Biochemist: A phenylalanine sits in the loop near the N-terminus of our target, the chaperone modulatory protein CbpM from Gammaproteobacteria. How does the nanobody meet it?

The target is MTEHYFKLSLTDICVAVRLPEAVFVELVQHDIVRPLGAEPAQWVFDTSMLAIAQRAARLHRDLELDWAAVAIVEKLIEQREQLQSENQLLRQQLDRFLDESRNF

The starting nanobody is QVQLQESGGGLVQPGGSLRLSCAASGSDSILAVMGWYRQVPGKERELVATIFITGTTNFADSARGRFTISRGNAKNTVYLQMNNLKPEDTAVYYCWSIDQDDLSRETWGQGTQVTVSS

Predicted complex (target, then binder):
């Protein structure tokens, strides 16, 4: 289990990912990362958002995608991961059901 | 390709202290976060403490107030000072970090045994 319960401020996550605060404001405004808190000074991030922010910044910089396009890509990635997780769960449930129904 | 090496574990009496050290190699960059997890046989690894490059720290409830964490940024080193040790602190302690080139990838040390017994 590698879940991490870190309370990172905006400054902390910006230094860690090596991005300006203005970029992170864009990431939050486009729903690419979703911190707790209503205002930037109150935002609380966790370590799962580090990797997302790094990838989003690379898409923006390296592929010259605007933030709206980056947000679409990030949403599609999230949806694909969710569908893969659901597919894996359903396969496991089906395999268990088939094993339990096997008769001799 | 970050590699972590722990040292400083050992046997100590209840109420005693130990200082764990960890050095990272194989990174040209200062690591964004470093820390310590511990594992009791048969249980999952659990967080003990982490420290970010900014100096921000996070502690598990069991460690808060008894342990302190520090780092040497220039050498990518992290230290865990454990005071007032209890038998329940007995575990293998692992140095931990996130790969700066891929922040989704964790890196673990080999572990160092800490044993607290009367």
């Amino acid at each position: 289990m590698t879940e991490h319960y870190f309370k990172l401020s905006l400054t902390d996550i910006c230094v860690a990912v090596r991005l300006p605060e203005a970029v992170f404001v864009e990431l939050v405004q486009h729903d690419i990362v979703r911190p707790l808190g209503a205002e930037p000074a109150q935002w609380v991030f966790d370590t799962s958002m580090l990797a997302i922010a790094q990838r989003a910044a690379r898409l923006h910089r390296d592929l010259e995608l605007d933030w709206a396009a980056v947000a679409i890509v990030e949403k599609l990635i999230e949806q694909r991961e969710q569908l893969q997780s659901e597919n894996q769960l359903l396969r496991q449930q089906l395999d268990r059901f088939l094993d339990e129904s096997r008769n001799f | 390709q970050v590699q972590l090496q722990e040292s400083g574990g050992g046997l100590v009496q209840p109420g005693g202290s130990l200082r764990l050290s960890c050095a990272a190699s194989g990174s040209d960059s200062i690591l964004a976060v470093m820390g310590w997890y511990r594992q009791v046989p048969g249980k999952e690894r659990e967080l003990v403490a982490t420290i970010f490059i900014t100096g921000t720290t996070n502690f598990a409830d069991s460690a808060r107030g008894r342990f302190t964490i520090s780092r040497g940024n220039a050498k990518n080193t992290v230290y865990l000072q454990m005071n007032n040790l209890k038998p329940e602190d007995t575990a293998v302690y692992y140095c931990w970090s996130i790969d700066q080139d891929d922040l989704s990838r964790e890196t673990w040390g080999q572990g160092t045994q800490v044993t607290v017994s009367s």

Structural biologist: That is the target's Phe6, which lies against the binder's Thr50, Phe52 and Trp96, numbering each chain sequentially. The binder's CDR3 also reaches the helical residues Val17, Leu50, Ala51 and Gln54. Every structure and effect here is predicted, and none rests on measurement.

Biochemist: Is glutamate in place of the binder's Phe52, with phenylalanine in place of Leu103, an upgrade or a downgrade?

Structural biologist: A large predicted downgrade, with no reliable pose. Phe52 in CDR2 covers the target's Phe6 and Leu8, while Leu103 in CDR3 nestles among those helical residues. Charge on a greasy patch or a ring in a tight space could each be responsible.

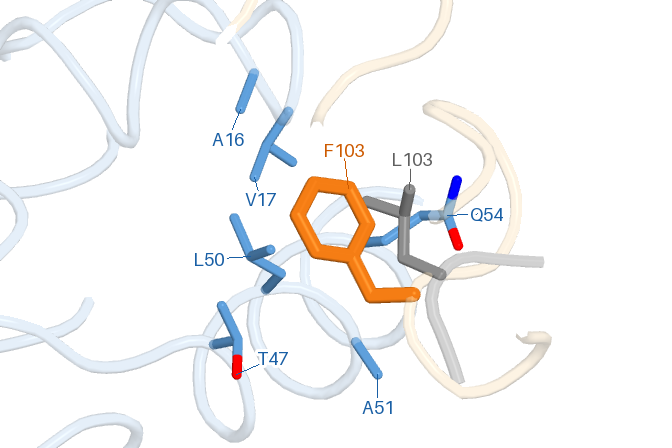
Phenylalanine in place of Leu103, overlaid on the earlier pose near the target's Val17, Leu50 and Gln54, with the old side chain gray, the new one orange and the target blue. Here and below, any dashes link polar atoms that lie close in one sampled model; only those that persist from model to model count as bonds in the text.

Biochemist: Is lysine in place of Leu103 favourable?

Structural biologist: No, it is predicted to be very unfavourable, and no convincing complex forms. The leucine's contacts are largely nonpolar, so burying a charge there is probably costly.

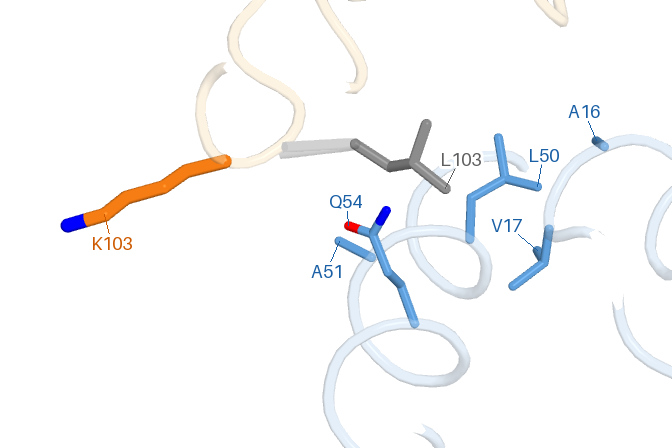
Lysine in place of Leu103, overlaid on the earlier pose near the target's Val17, Leu50 and Gln54.

Biochemist: Are aspartates in place of Ile30 and Gln100 worth it?

Structural biologist: Not for binding; little change is expected. Position 30 in CDR1 only grazes the target's Arg18 either way. Gln100's hydrogen bonds to the target's Ala16 and Gln54 go, but the binder's Asp101 picks up Gln54 and a salt bridge to Arg58, perhaps compensating. The parent sequence stays.

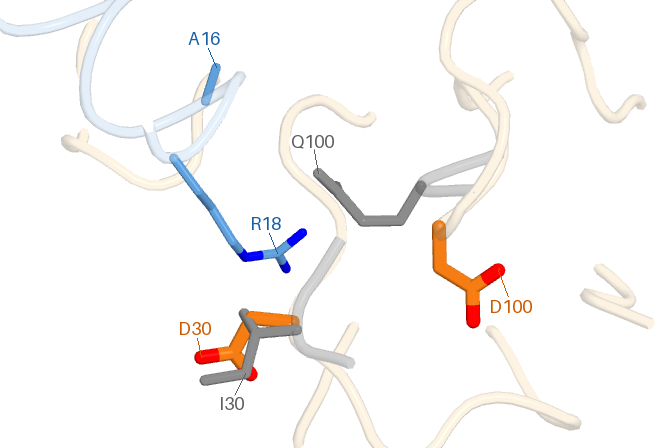
Aspartates in place of Ile30 and Gln100, with the target's Ala16 and Arg18.

Biochemist: Does leucine in place of Phe52, with histidine in place of Asn58, strengthen or weaken binding?

Structural biologist: It is predicted to weaken it. The parent's ring contact with the target's Phe6 and Leu8 is at stake, as is Asn58's hydrogen bond to the backbone of the target's Tyr5. The mutant's pose is too uncertain to say which matters.

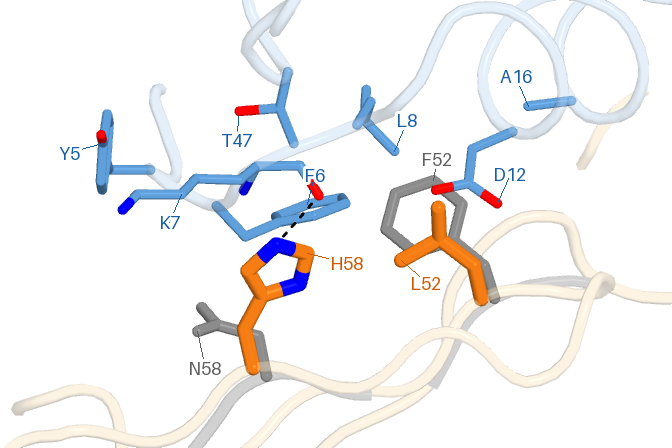
Leucine in place of Phe52 and histidine in place of Asn58, near the target's Tyr5, Phe6 and Leu8.

Biochemist: What is tyrosine in place of Asp101 likely to do?

Structural biologist: Greatly diminish predicted binding, leaving no dependable pose. This CDR3 residue bonds to the target's Arg58 through its backbone, which tyrosine could also do, so that contact doesn't explain it. Losing an acid near the target's arginines might.

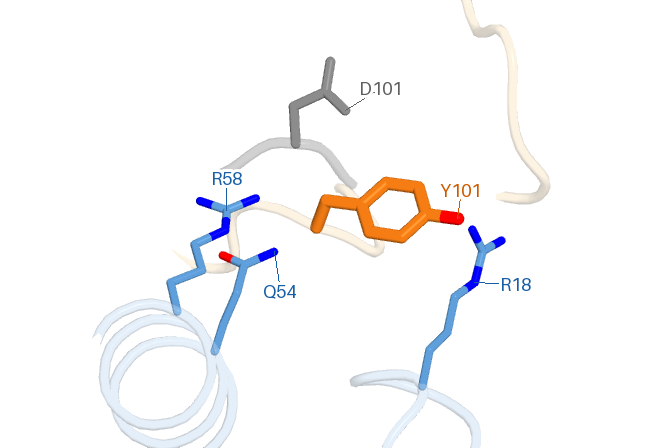
Tyrosine in place of Asp101, overlaid on the earlier pose near the target's Arg18 and Arg58.

Biochemist: Is binding gained or reduced with histidine in place of Ser29 and phenylalanine in place of Asp102?

Structural biologist: Sharply reduced in the prediction, with no settled pose. Ser29 only brushes the target's Arg18, and Asp102 its Gln54, so the contacts offer little explanation. The shape of CDR1 or CDR3 may suffer.

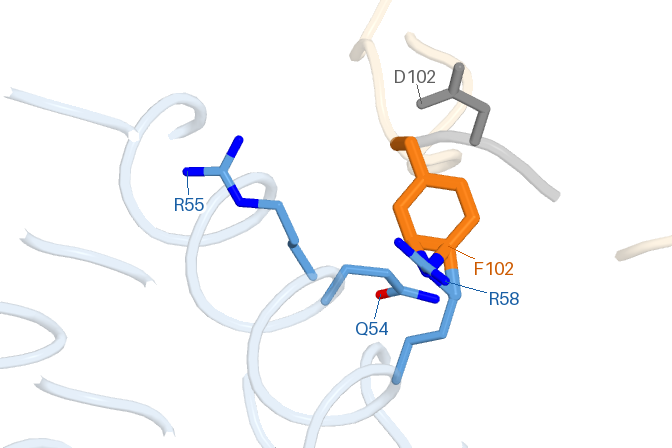
Phenylalanine in place of Asp102, near the target's Gln54, Arg55 and Arg58.

Biochemist: Tyrosines in place of Thr50 and Leu103: upgrade or downgrade?

Structural biologist: A steep predicted downgrade, without a credible pose. Thr50 in CDR2 already touches the target's Phe6, and Leu103 sits against its helices, so either ring could crowd the interface. Both mutants with an aromatic at 103 fare badly, though each carries another mutation.

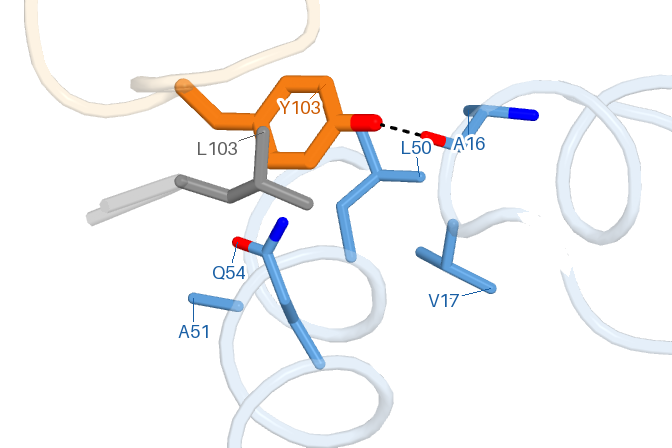
Tyrosine in place of Leu103, near the target's Val17, Leu50 and Gln54.

Biochemist: Is methionine in place of Phe52 a favourable change?

Structural biologist: Yes, it is predicted to be, and this becomes the parent sequence. Methionine keeps the target's Leu8 and trades Phe6 for Asp12, while the binder's Val33 moves against Phe6. The binder's Trp96 and Gln100 gain hydrogen bonds to His4 and the Val15 backbone, although packing on Ala16 and Ala51 lapses. A flexible, unbranched nonpolar chain may let the surfaces settle better.

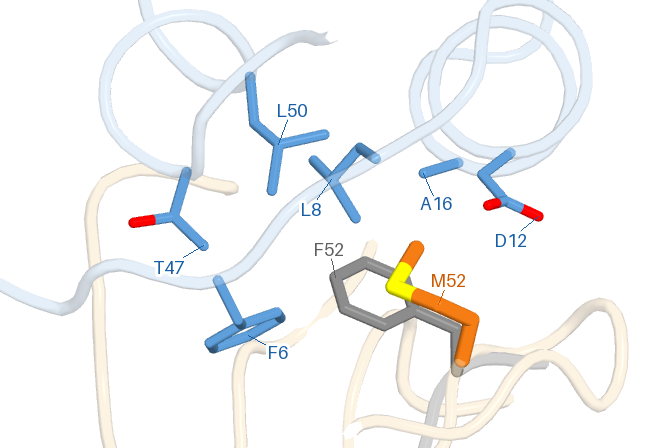
Methionine in place of Phe52, with the target's Phe6, Leu8 and Asp12.

Biochemist: Is lysine in place of Asp102, with leucine in place of Glu106, worth having?

Structural biologist: Probably not; predicted binding falls a long way and the pose becomes unreliable. Glu106 in CDR3 rests on the target's Met1 and hydrogen-bonds to Thr2 and His4, bonds a leucine side chain cannot make. Reversing the charge at 102 could also hurt, despite its faint contact.

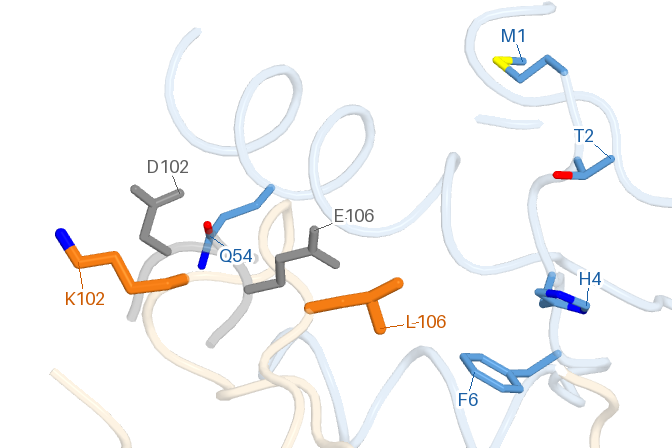
Lysine in place of Asp102 and leucine in place of Glu106, with the target's Thr2, His4 and Gln54.

Biochemist: Does isoleucine in place of Leu103 strengthen or weaken binding?

Structural biologist: It is predicted to weaken it. Isoleucine keeps the target's Val17, Leu50 and Gln54 and even adds Ala51, while the binder's Ala32 regains Ala16 and Trp108 leaves His4. The local contacts don't explain the drop; branching nearer the backbone may suit the loop less.

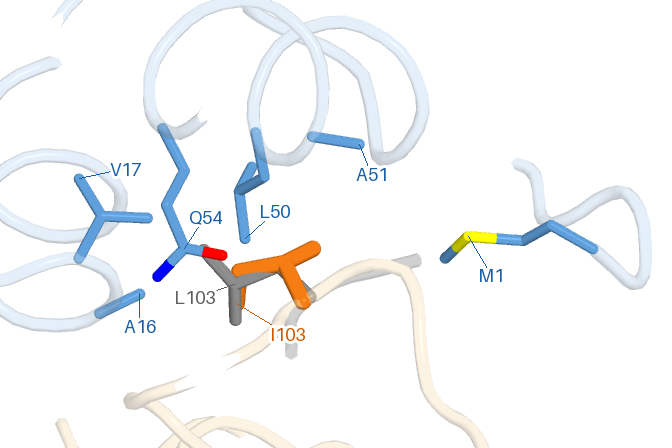
Isoleucine in place of Leu103, with the target's Val17, Leu50, Ala51 and Gln54.

Biochemist: What is alanine in place of Leu103 likely to do?

Structural biologist: Diminish binding, by the prediction. Alanine keeps the backbone bond to the target's Gln54 and touches Leu50 and Ala51, but cannot reach Val17. The binder's Thr50 and Thr56 also lose packing on Phe6 and Asp12. A methyl group seems too small for this space.

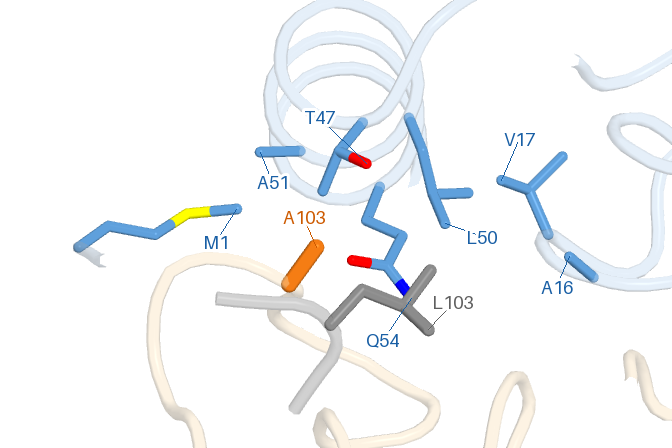
Alanine in place of Leu103, with the target's Val17, Leu50 and Ala51.

Biochemist: Is binding gained or reduced with valine in place of Ile98 and isoleucine in place of Leu103?

Structural biologist: Predicted binding is heavily reduced. Position 98 in CDR3 loses the target's Met1, position 103 loses Val17, and the binder's Trp96 and Glu106 stop hydrogen-bonding to His4. Isoleucine at 103 costs less alone, so the shorter valine apparently adds harm in this pairing.

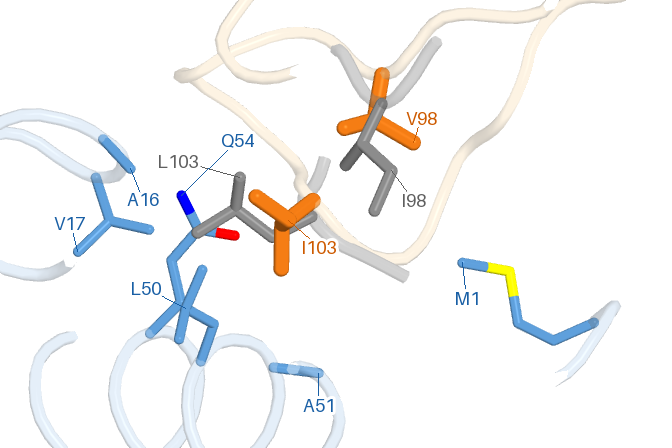
Valine in place of Ile98 and isoleucine in place of Leu103, with the target's Met1, Val17 and Leu50.

Biochemist: Is isoleucine in place of Thr50, with leucine in place of Ile98, an upgrade or a downgrade?

Structural biologist: A predicted upgrade, and the new parent sequence. Ile50 meets the target's Phe6 as threonine does, but without a hydroxyl, which plausibly suits the ring better. Leu98 leaves Met1 and just skims the target's Leu50. Packing on Ala16 and Ala51 returns, while the binder's Val33 and Tyr37 release Phe6 and His4. Neither mutation can take sole credit.

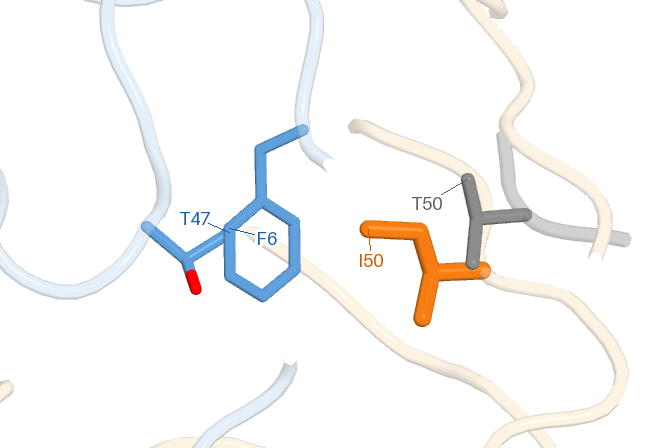
Isoleucine in place of Thr50, with the target's Phe6 and Thr47.

Biochemist: Are arginines in place of Asn58 and Ser104 favourable?

Structural biologist: No, strongly unfavourable in the prediction, with no trustworthy pose. In this parent, Asn58 touches the target's Phe6 and bonds to the Lys7 backbone, while Ser104 hardly meets Ala51. Long cationic chains may fit poorly near the target's own basic residues.

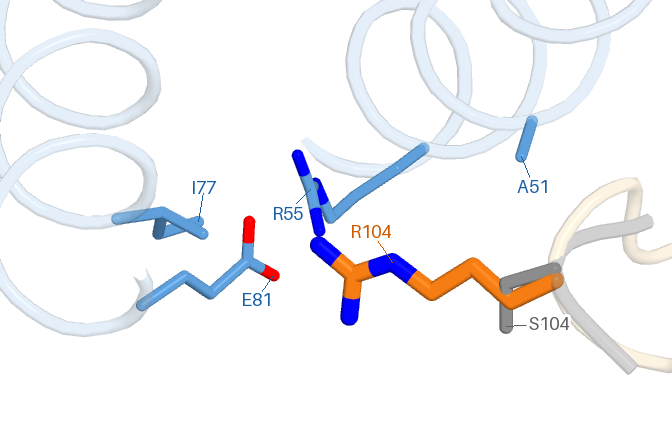
Arginine in place of Ser104, overlaid on the earlier pose near the target's Ala51 and Arg55.

Biochemist: Is leucine in place of Ile53, with lysine in place of Thr57, worth it?

Structural biologist: Not for binding, which is expected to stay about level, so the parent stands. In CDR2, Leu53 keeps the target's Val15 but loses Ala16, and neither residue at 57 makes lasting contact. The binder's Gln100 gains contacts with Val15 and Ala16, and Asp101 pairs with Arg18, to no net benefit.

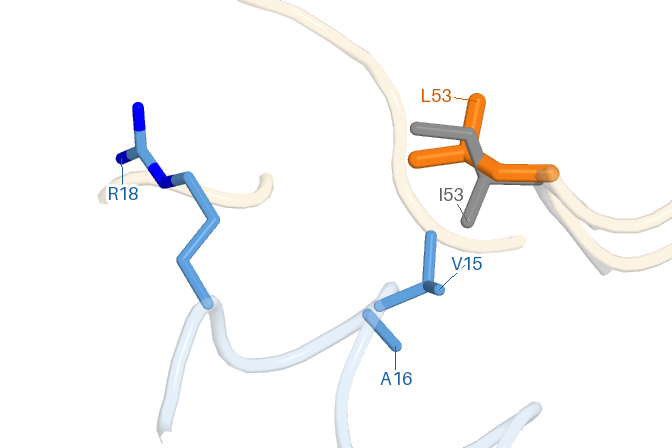
Leucine in place of Ile53, with the target's Val15, Ala16 and Arg18.

Biochemist: Does isoleucine in place of Val33, with leucine in place of Ile53, strengthen or weaken binding?

Structural biologist: It is predicted to strengthen it, and both mutations enter the parent sequence. The longer Ile33 in CDR1 reaches the target's Phe6, where valine has no stable contact. The binder's Met52 joins it there, and framework Tyr37 recovers its bond to His4. Leu53 again keeps only Val15. Ile33 looks the likelier contributor, though it never appears alone.

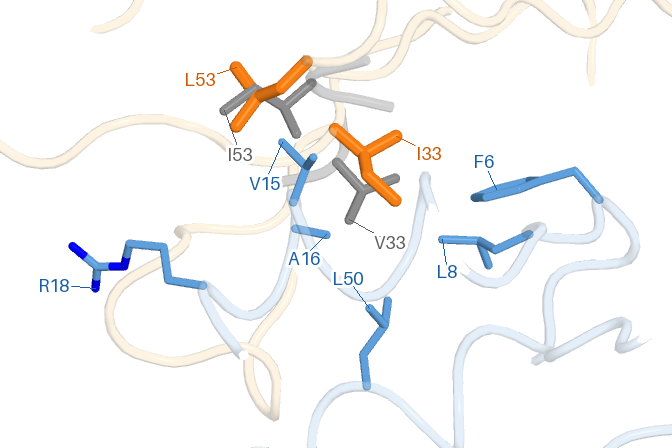
Isoleucine in place of Val33 and leucine in place of Ile53, with the target's Phe6 and Val15.

Biochemist: What are glutamate in place of Asp101 and glutamine in place of Glu106 likely to do?

Structural biologist: Lower predicted binding. Glu101 preserves the salt bridge to the target's Arg18 and the backbone bond to Arg58. Gln106, however, lets go of Met1, Thr2 and His4, and the binder's Tyr37 and Ile33 lose His4 and Phe6. That suggests the charge at 106 helps hold the target's N-terminus.

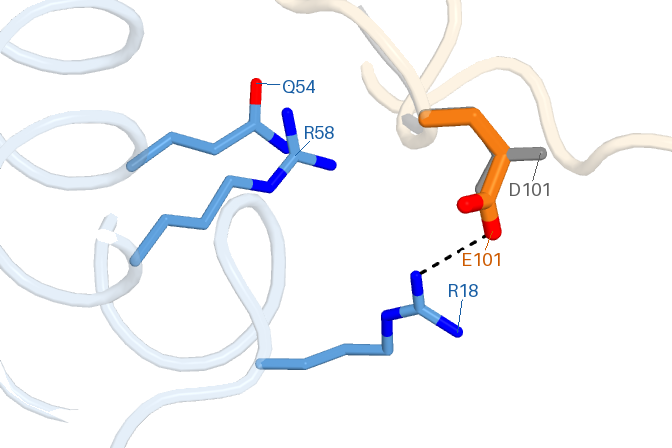
Glutamate in place of Asp101, with the target's Arg18 and Arg58.

Biochemist: Is binding gained or reduced with aspartate in place of Thr56 and serine in place of Asn58?

Structural biologist: Greatly reduced, as modelled. Thr56 in CDR2 hydrogen-bonds to the target's Asp12, whereas aspartate sets one negative charge beside another. Ser58 scarcely reaches Phe6, and the binder's Ile33 and Met52 lose that ring too. Repulsion and looser packing may both contribute.

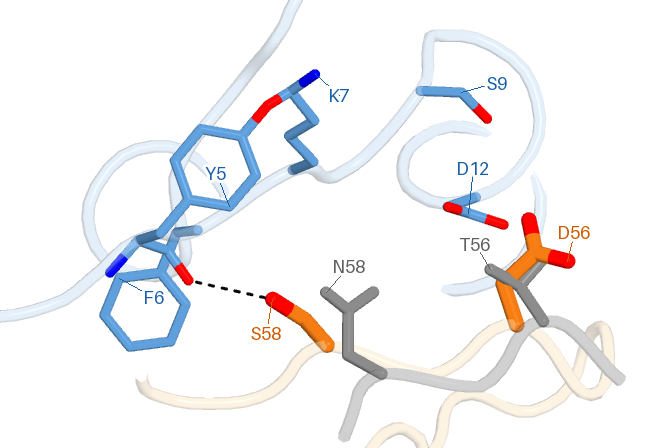
Aspartate in place of Thr56 and serine in place of Asn58, with the target's Phe6 and Asp12.

Biochemist: Which design comes out best overall?

Structural biologist: The one carrying Ile33, Ile50, Met52, Leu53 and Leu98. Its predicted binding is far better than the starting design's, and its interface is modelled with confidence.

Its sequence is QVQLQESGGGLVQPGGSLRLSCAASGSDSILAIMGWYRQVPGKERELVAIIMLTGTTNFADSARGRFTISRGNAKNTVYLQMNNLKPEDTAVYYCWSLDQDDLSRETWGQGTQVTVSS

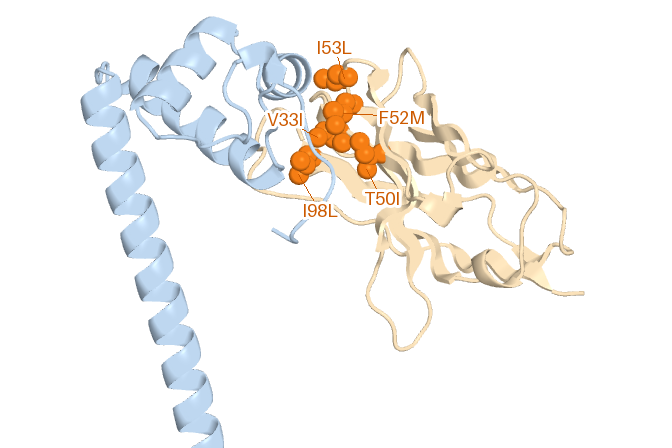
The final complex, with the target pale blue, the binder pale orange and the side chains that differ from the start as orange spheres.

Biochemist: So what does this target want from a binder?

Structural biologist: The predictions favour nonpolar side chains around the target's Phe6, namely isoleucines at binder positions 33 and 50 and methionine at 52, alongside Trp96 and Asn58. Against the target's Val17, Leu50 and Ala51, they prefer leucine at 103 to everything else tried.

Around that packing, they favour matched polar partners: the binder's Thr54 and Thr56 for Asp12, an acid at 101 for Arg18, Glu106 for Thr2 and His4, and Tyr37 for His4. They disfavour lysine, alanine or isoleucine at 103 and tyrosine at 101. On the less certain evidence of paired mutations, they also argue against rings at 103, an acid facing Asp12, and replacing Asn58, Asp102 or Glu106.